Engineer: The target is phosphoribosylglycinamide formyltransferase 1 from a Bdellovibrionales bacterium, possibly a single domain of it: MKRVLILASGEGTTCEYLLKLVETKALNLQVDSVVVDRVCGAIDVAKKFSVPCAIIQPVKGIDRKYWDQKLLQFLKAAKPDYIILLGFLRQISPSIVQTFPQRIINTHPSLLPAYGGKGMYGLRIHQKVLANKEKTTGITIHYVDENYDSGKIIAQKELAVKSTETPEALERRVKKIEKEFLFETLQKILN

The starting nanobody, numbered sequentially like the target, is: EVQLVESGGGLVQPGGSLRLSCAASGFTVSRSDMAWFRQAPGKEREGVSGIFPRLGLKYYADSVKGRFTISSDNAKNTVYLQMNSLRPEDTAVYYCARSEYYIGGELDLSNFQYWGKGTLVTVSS

Modelled complex:
């Protein structure tokens, strides 16, 4: 059984989805901790499922490298088999990537390399997809490297764009499919 | 119900040693961020040392580094503070505290939700 850590920055809806699957034994993983970079809903999700939570927040006025080293210290001590980013908004530092080569997994709501990179997250992706009149979009699950959204692709799923959708409707539909696709992918690679 | 019971305080001469114990119940020490704080007369309560036993992470205030050692016995659900080379300025009430979350080694009062009643340490000739 693989031991994993979940990193999150938000409400934790995908985290909650996966933790339900772990609890019911539909997904064969051990989630050792949820790690957050801010006070957010994922803390309450972790508590709901009795998963330990770490809150490793940047300190105002202190160099970003201090935070990077605090996070790295925790990850090295935890010794996870994999690290799964679920709505984690901060870039993973090169030192962390180098410590966990091909063990940090992210999901991105586009067909990477399209609509990837710095600043491309959340509703903004779907707004641009619709503005560009794309016929398809998708979800990419990939390993994290030192750059935003540029690591080795593990799997992709394509889906059609409905020309009359609002960005919010597209986002809801993509998020639903993303959860199922992530579950299927994790079963295949971490079983 | 969470309970934290400190013991081991007392009167000691400068340069002496004491070992404080914090017996915990109602939760598992090994999965908690545990800490010692102290409050000297007329001063604000300040962080001394902390431990996250599950991952073996330990941290110390600069004023006690090299003199104090934090440890845990997970089978006894107990945290210890070994205090060596004690100085008069170490005189304080020492409190055991627990956070439900790992806080990244931060000894800020607001990060700890559960507190013991304290044990007095007096360092005097």

Analyst: All structures and binding outcomes here are computed predictions, not measurements.

Engineer: Does Tyr102→Val make the nanobody a better binder?

Analyst: No, it is predicted to make it a far worse one. In the starting design, CDR3's Tyr102 forms backbone-to-backbone hydrogen bonds with the target's Cys53 and Ile55, and rests against Ala54, Ile56 and Phe74. With valine, no reliable binding arrangement emerges. Its short side chain probably cannot cover the same hydrophobic surface.

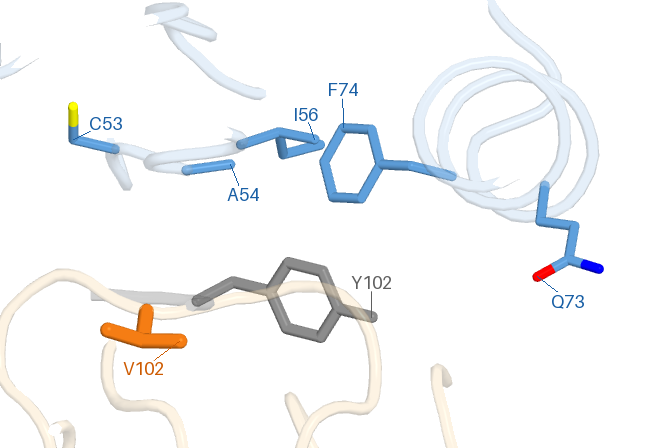
Tyr102→Val near target Cys53, Ala54, Ile56 and Phe74, with the old side chain gray, the new one orange and target residues blue. The close-ups each come from a single predicted structure, whose polar contacts are dashed; a bond that most other predictions lack is treated as absent in the text.

Engineer: What's the binding outcome of Tyr102→Trp?

Analyst: A large predicted reduction, again without a dependable model of the complex. Tryptophan is aromatic too, but its fused rings may be the wrong shape for the space by the target's Ala54, Ile56 and Phe74. The starting design remains the best so far.

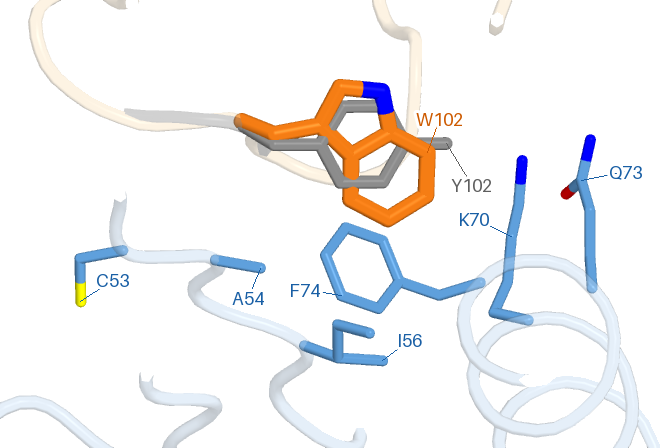
Tyr102→Trp with target Ala54, Ile56, Lys70 and Phe74.

Engineer: Is binding worse or better with Leu57→Ser?

Analyst: Much worse, by the prediction. Leu57, in CDR2, lies against Gln73 and Ala77 on a target helix. The serine mutant has no trustworthy placement, plausibly because a small polar side chain leaves that surface uncovered.

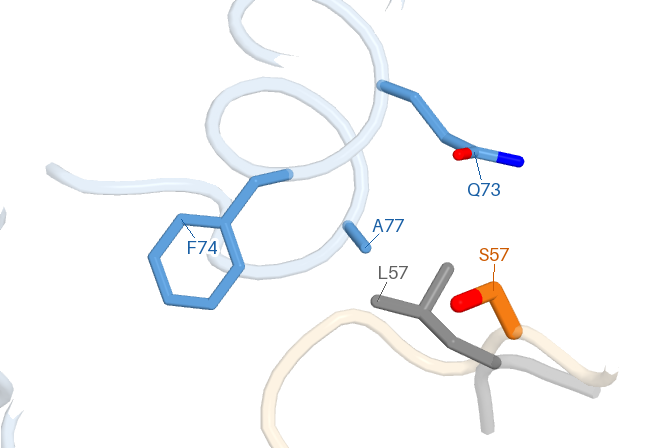
Leu57→Ser laid onto the earlier design's pose, beside target Gln73, Phe74 and Ala77.

Engineer: Is Ile103→Pro predicted to improve on the best design so far?

Analyst: No, they come out roughly equal. Either residue at this CDR3 position only grazes the target's Ile55. Elsewhere, the binder's Arg31 gains a hydrogen bond to the target's Ser50 backbone, and its Arg54 trades a hydrogen bond with Ser33 for a salt bridge with Asp32. The binder's Gly104 loses its backbone hydrogen bond to Lys70. These shifts may cancel out, and Ile103 stays.

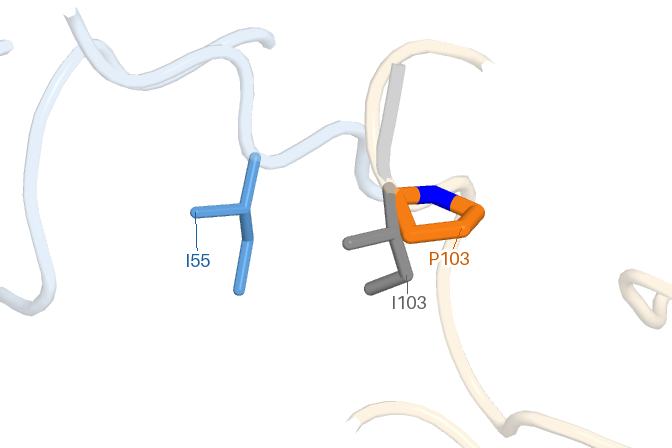
Ile103→Pro next to target Ile55.

Engineer: Does Phe52→Arg strengthen or weaken the complex?

Analyst: It is predicted to weaken it greatly, leaving the binder's position uncertain. Phe52, in CDR2, only brushes the target's Phe74, so that contact hardly explains the loss. The ring might support the binder's own loops, a job for which a flexible, charged arginine is poorly suited.

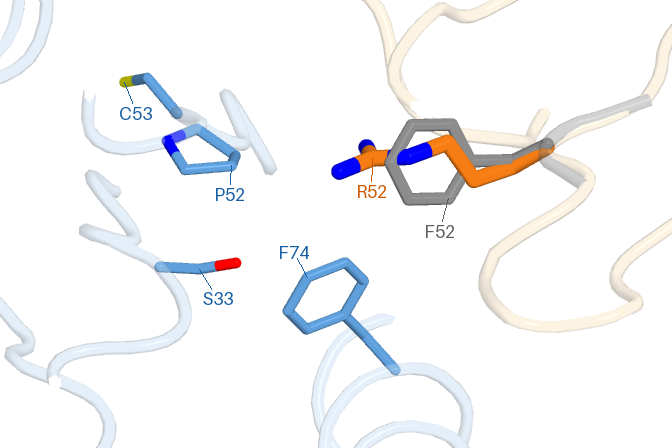
Phe52→Arg laid onto the earlier design's pose, near target Ser33, Pro52, Cys53 and Phe74.

Engineer: Explain what Tyr101→Ala does to binding.

Analyst: It severely impairs predicted binding. Tyr101, in CDR3, nestles against the target's helical Ile43 and the strand residues Cys53 and Ile55. Alanine removes the ring, and no convincing complex is found. That hydrophobic patch seems to need a substantial side chain.

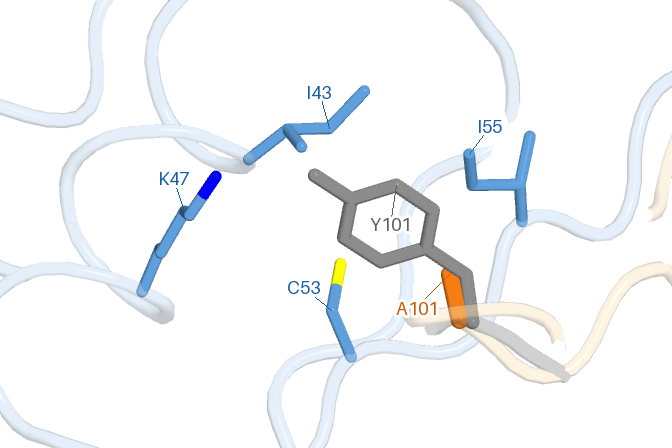
Tyr101→Ala among target Ile43, Lys47, Cys53 and Ile55.

Engineer: Does Phe52→Met make a better binder?

Analyst: No, a far worse one in the prediction, with no reliable placement. Methionine is uncharged and hydrophobic, yet fares poorly just as arginine does. I infer that the rigid ring matters, despite its faint contact with the target's Phe74. The starting design still leads.

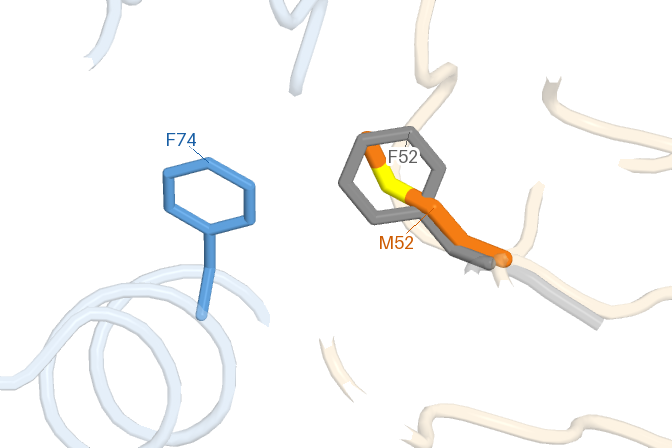
Phe52→Met beside target Phe74.

Engineer: What's the outcome of Leu55→Tyr?

Analyst: A large predicted improvement, making this the best design so far. Leu55, in CDR2, sits against the target's Phe74, Ala77 and Ala78. Tyrosine keeps those contacts and extends to Asp32 and Ser33, touching and hydrogen bonding to both, including the Asp32 backbone. A ring with a polar tip seems well matched to a hydrophobic patch with a polar rim.

Nearby, the binder's Arg54 exchanges its Ser33 hydrogen bond for a salt bridge with Asp32. Its Phe52 settles against Phe74, and its Arg31 hydrogen bonds to the Ser50 backbone.

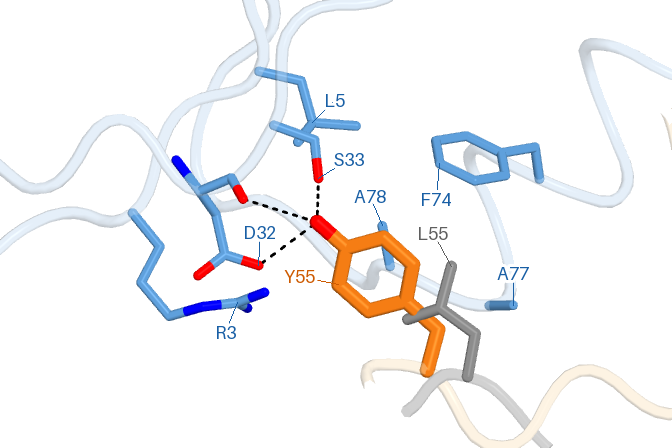
Leu55→Tyr with target Asp32, Ser33, Phe74, Ala77 and Ala78.

Engineer: With Tyr55 carried forward, is binding worse or better with Tyr102→Met?

Analyst: Predicted binding is much worse. Methionine preserves the backbone bonds to the target's Cys53 and Ile55 and still meets Ala54 and Phe74, but no longer touches Ile56. The binder's Arg54 also loses contact with the target's Pro52. Backbone pairing alone appears insufficient without a well-fitting side chain.

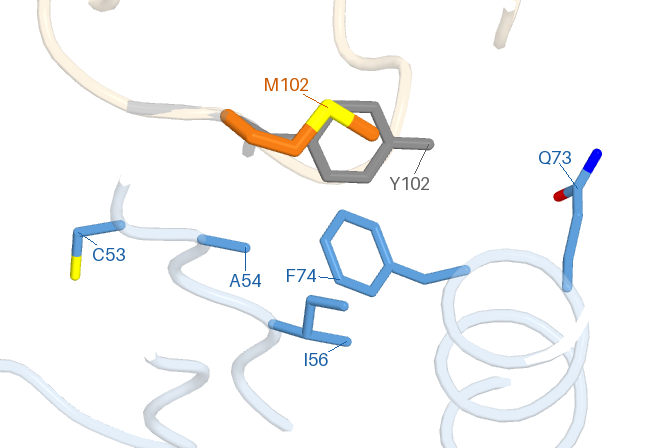
Tyr102→Met near target Cys53, Ala54, Ile56 and Phe74.

Engineer: Would Tyr55→Val improve on the best design so far?

Analyst: No, it is a predicted step backward. Valine still touches the target's Phe74 and Ala78, but gives up Ala77 and all of tyrosine's interactions with Asp32 and Ser33. The binder's Arg31 and Arg54 lose their hydrogen bonds to the target backbone, and its Ile103 slips off Ile55. New contacts from its Phe52, Arg54 and Glu100 apparently do not compensate. Tyr55 stays, probably favored for its reach and hydroxyl.

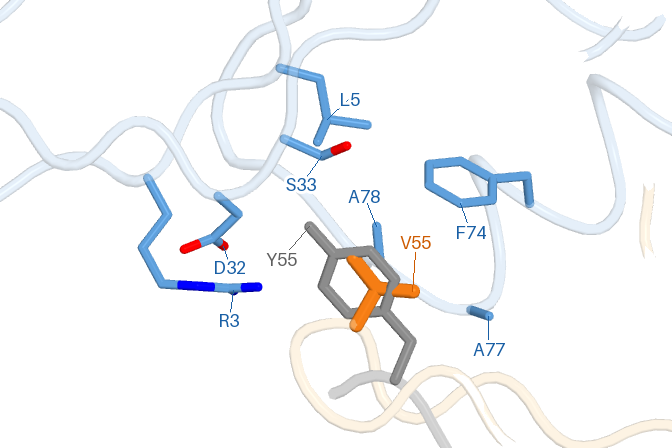
Tyr55→Val with target Asp32, Ser33, Phe74, Ala77 and Ala78.

Engineer: Does Tyr102→Phe strengthen or weaken the complex?

Analyst: It weakens the modelled complex. Phenylalanine keeps the same backbone bonds and the same contacts with the target's Ala54, Ile56 and Phe74, although the binder's Tyr55 no longer rests against Ser33. The missing hydroxyl seems to matter, but the contacts don't show why. Tyr102 is retained.

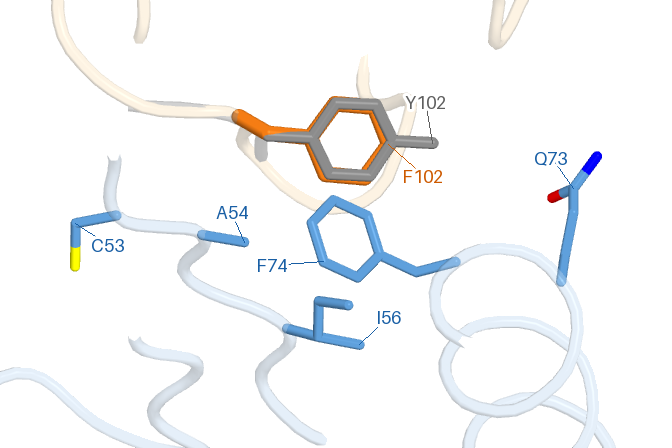
Tyr102→Phe near target Cys53, Ala54, Ile56 and Phe74.

Engineer: What does Leu57→Ile do to binding?

Analyst: It leaves predicted binding about the same. In the best design so far, Leu57 touches the target's Gln73, Phe74 and Ala77. Isoleucine loses Gln73 but holds the others, suggesting that hydrophobic bulk counts for more than exact branching. With no gain, leucine stays.

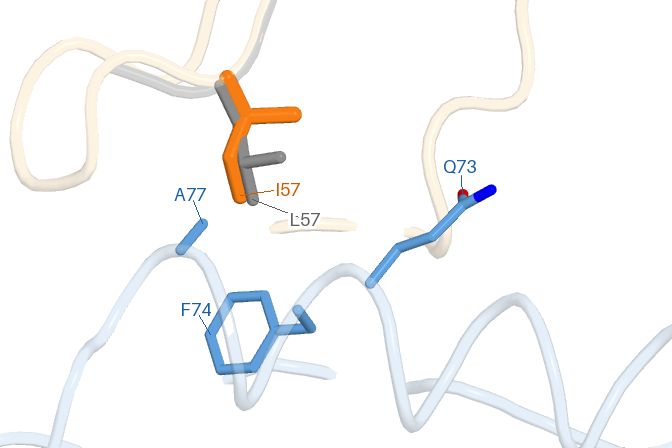
Leu57→Ile beside target Gln73, Phe74 and Ala77.

Engineer: Does Arg31→Leu make a better binder?

Analyst: No, it is predicted to be essentially no different. Arg31, in CDR1, hydrogen bonds to the backbone of the target's Ser50, whereas leucine leans on Pro52. The hydrogen bond looks replaceable, but this mutation is not carried forward.

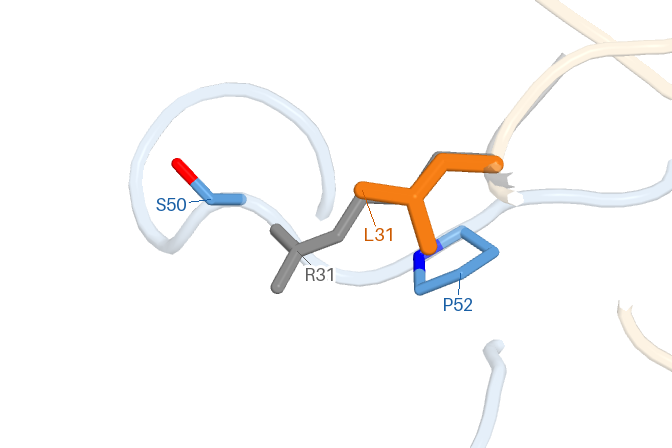
Arg31→Leu near target Ser50 and Pro52.

Engineer: What's the outcome of Glu100→Asp?

Analyst: No meaningful shift in predicted binding. Glu100, in CDR3, forms a salt bridge with the target's Lys47. The shorter aspartate loses it and only skims Cys53. That bridge may contribute little, as is common for ion pairs exposed to water. Glu100 remains.

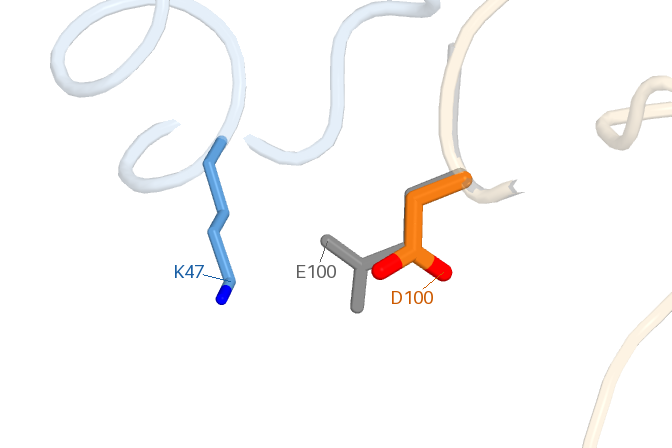
Glu100→Asp beside target Lys47.

Engineer: Is binding worse or better with Arg31→Asn?

Analyst: Better in the prediction, so this becomes the best design so far, with Asn31 joining Tyr55. Asparagine gives up arginine's hydrogen bond to the target's Ser50 backbone and rests against Pro52. Leucine makes the same exchange without a gain, so the contacts don't explain the difference. A compact polar side chain may simply suit this edge of the interface.

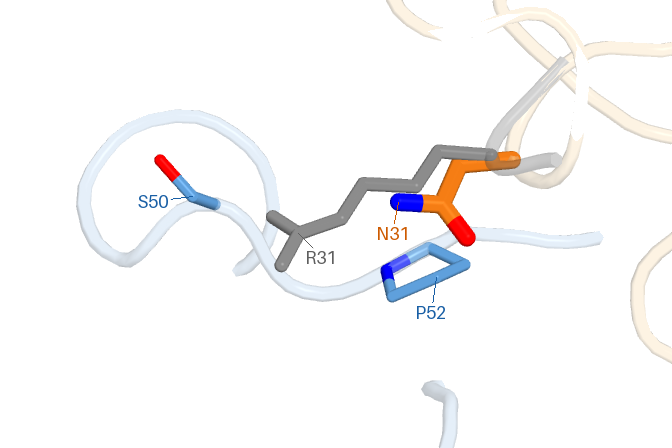
Arg31→Asn near target Ser50 and Pro52.

Engineer: Is Leu57→Thr an improvement on that design?

Analyst: No, it is a large predicted step backward. Leucine covers the target's Gln73, Phe74 and Ala77, while threonine makes only glancing contact with Ala77. Together with the serine and isoleucine mutants, this suggests the helix face needs a sizeable nonpolar side chain.

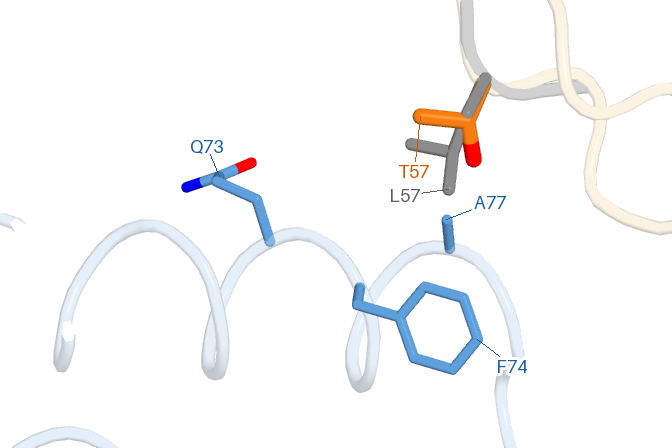
Leu57→Thr beside target Gln73, Phe74 and Ala77.

Engineer: Which design is best overall?

Analyst: The one carrying Arg31→Asn/Leu55→Tyr, predicted with a confident interface and far better binding than the start: EVQLVESGGGLVQPGGSLRLSCAASGFTVSNSDMAWFRQAPGKEREGVSGIFPRYGLKYYADSVKGRFTISSDNAKNTVYLQMNSLRPEDTAVYYCARSEYYIGGELDLSNFQYWGKGTLVTVSS

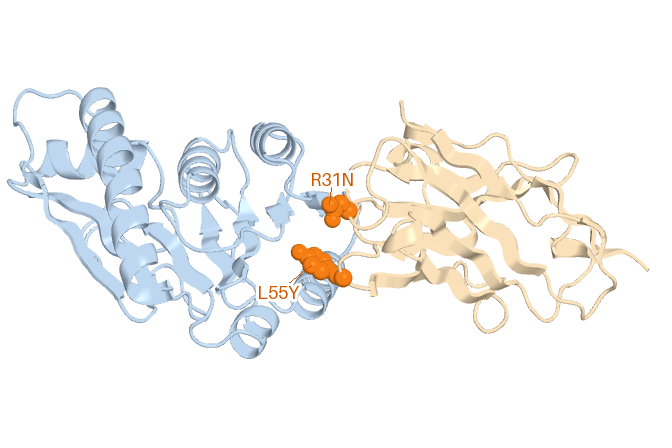
The whole final complex, with the target pale blue, the binder pale orange and the side chains of Asn31 and Tyr55 as orange spheres.

Engineer: What does this target want from a binder?

Analyst: The predictions favor hydrophobic coverage of the strand from Cys53 to Ile56 and the helix face around Phe74, Ala77 and Ala78. In the binder's CDR3, Tyr101 covers the target's Ile43, Cys53 and Ile55, while Tyr102 pairs with the strand backbone and fits against Phe74 and Ile56. In CDR2, they favor phenylalanine at 52, leucine or isoleucine at 57, and tyrosine at 55, which links the hydrophobic patch to the target's Asp32 and Ser33.

The binder's periphery looks more forgiving. Asparagine is preferred at 31, proline is tolerated at 103, and Glu100's salt bridge appears dispensable. The changes to avoid are small polar residues at 57, alanine at 101, valine at 55, arginine or methionine at 52, and every replacement tried for Tyr102, even another aromatic.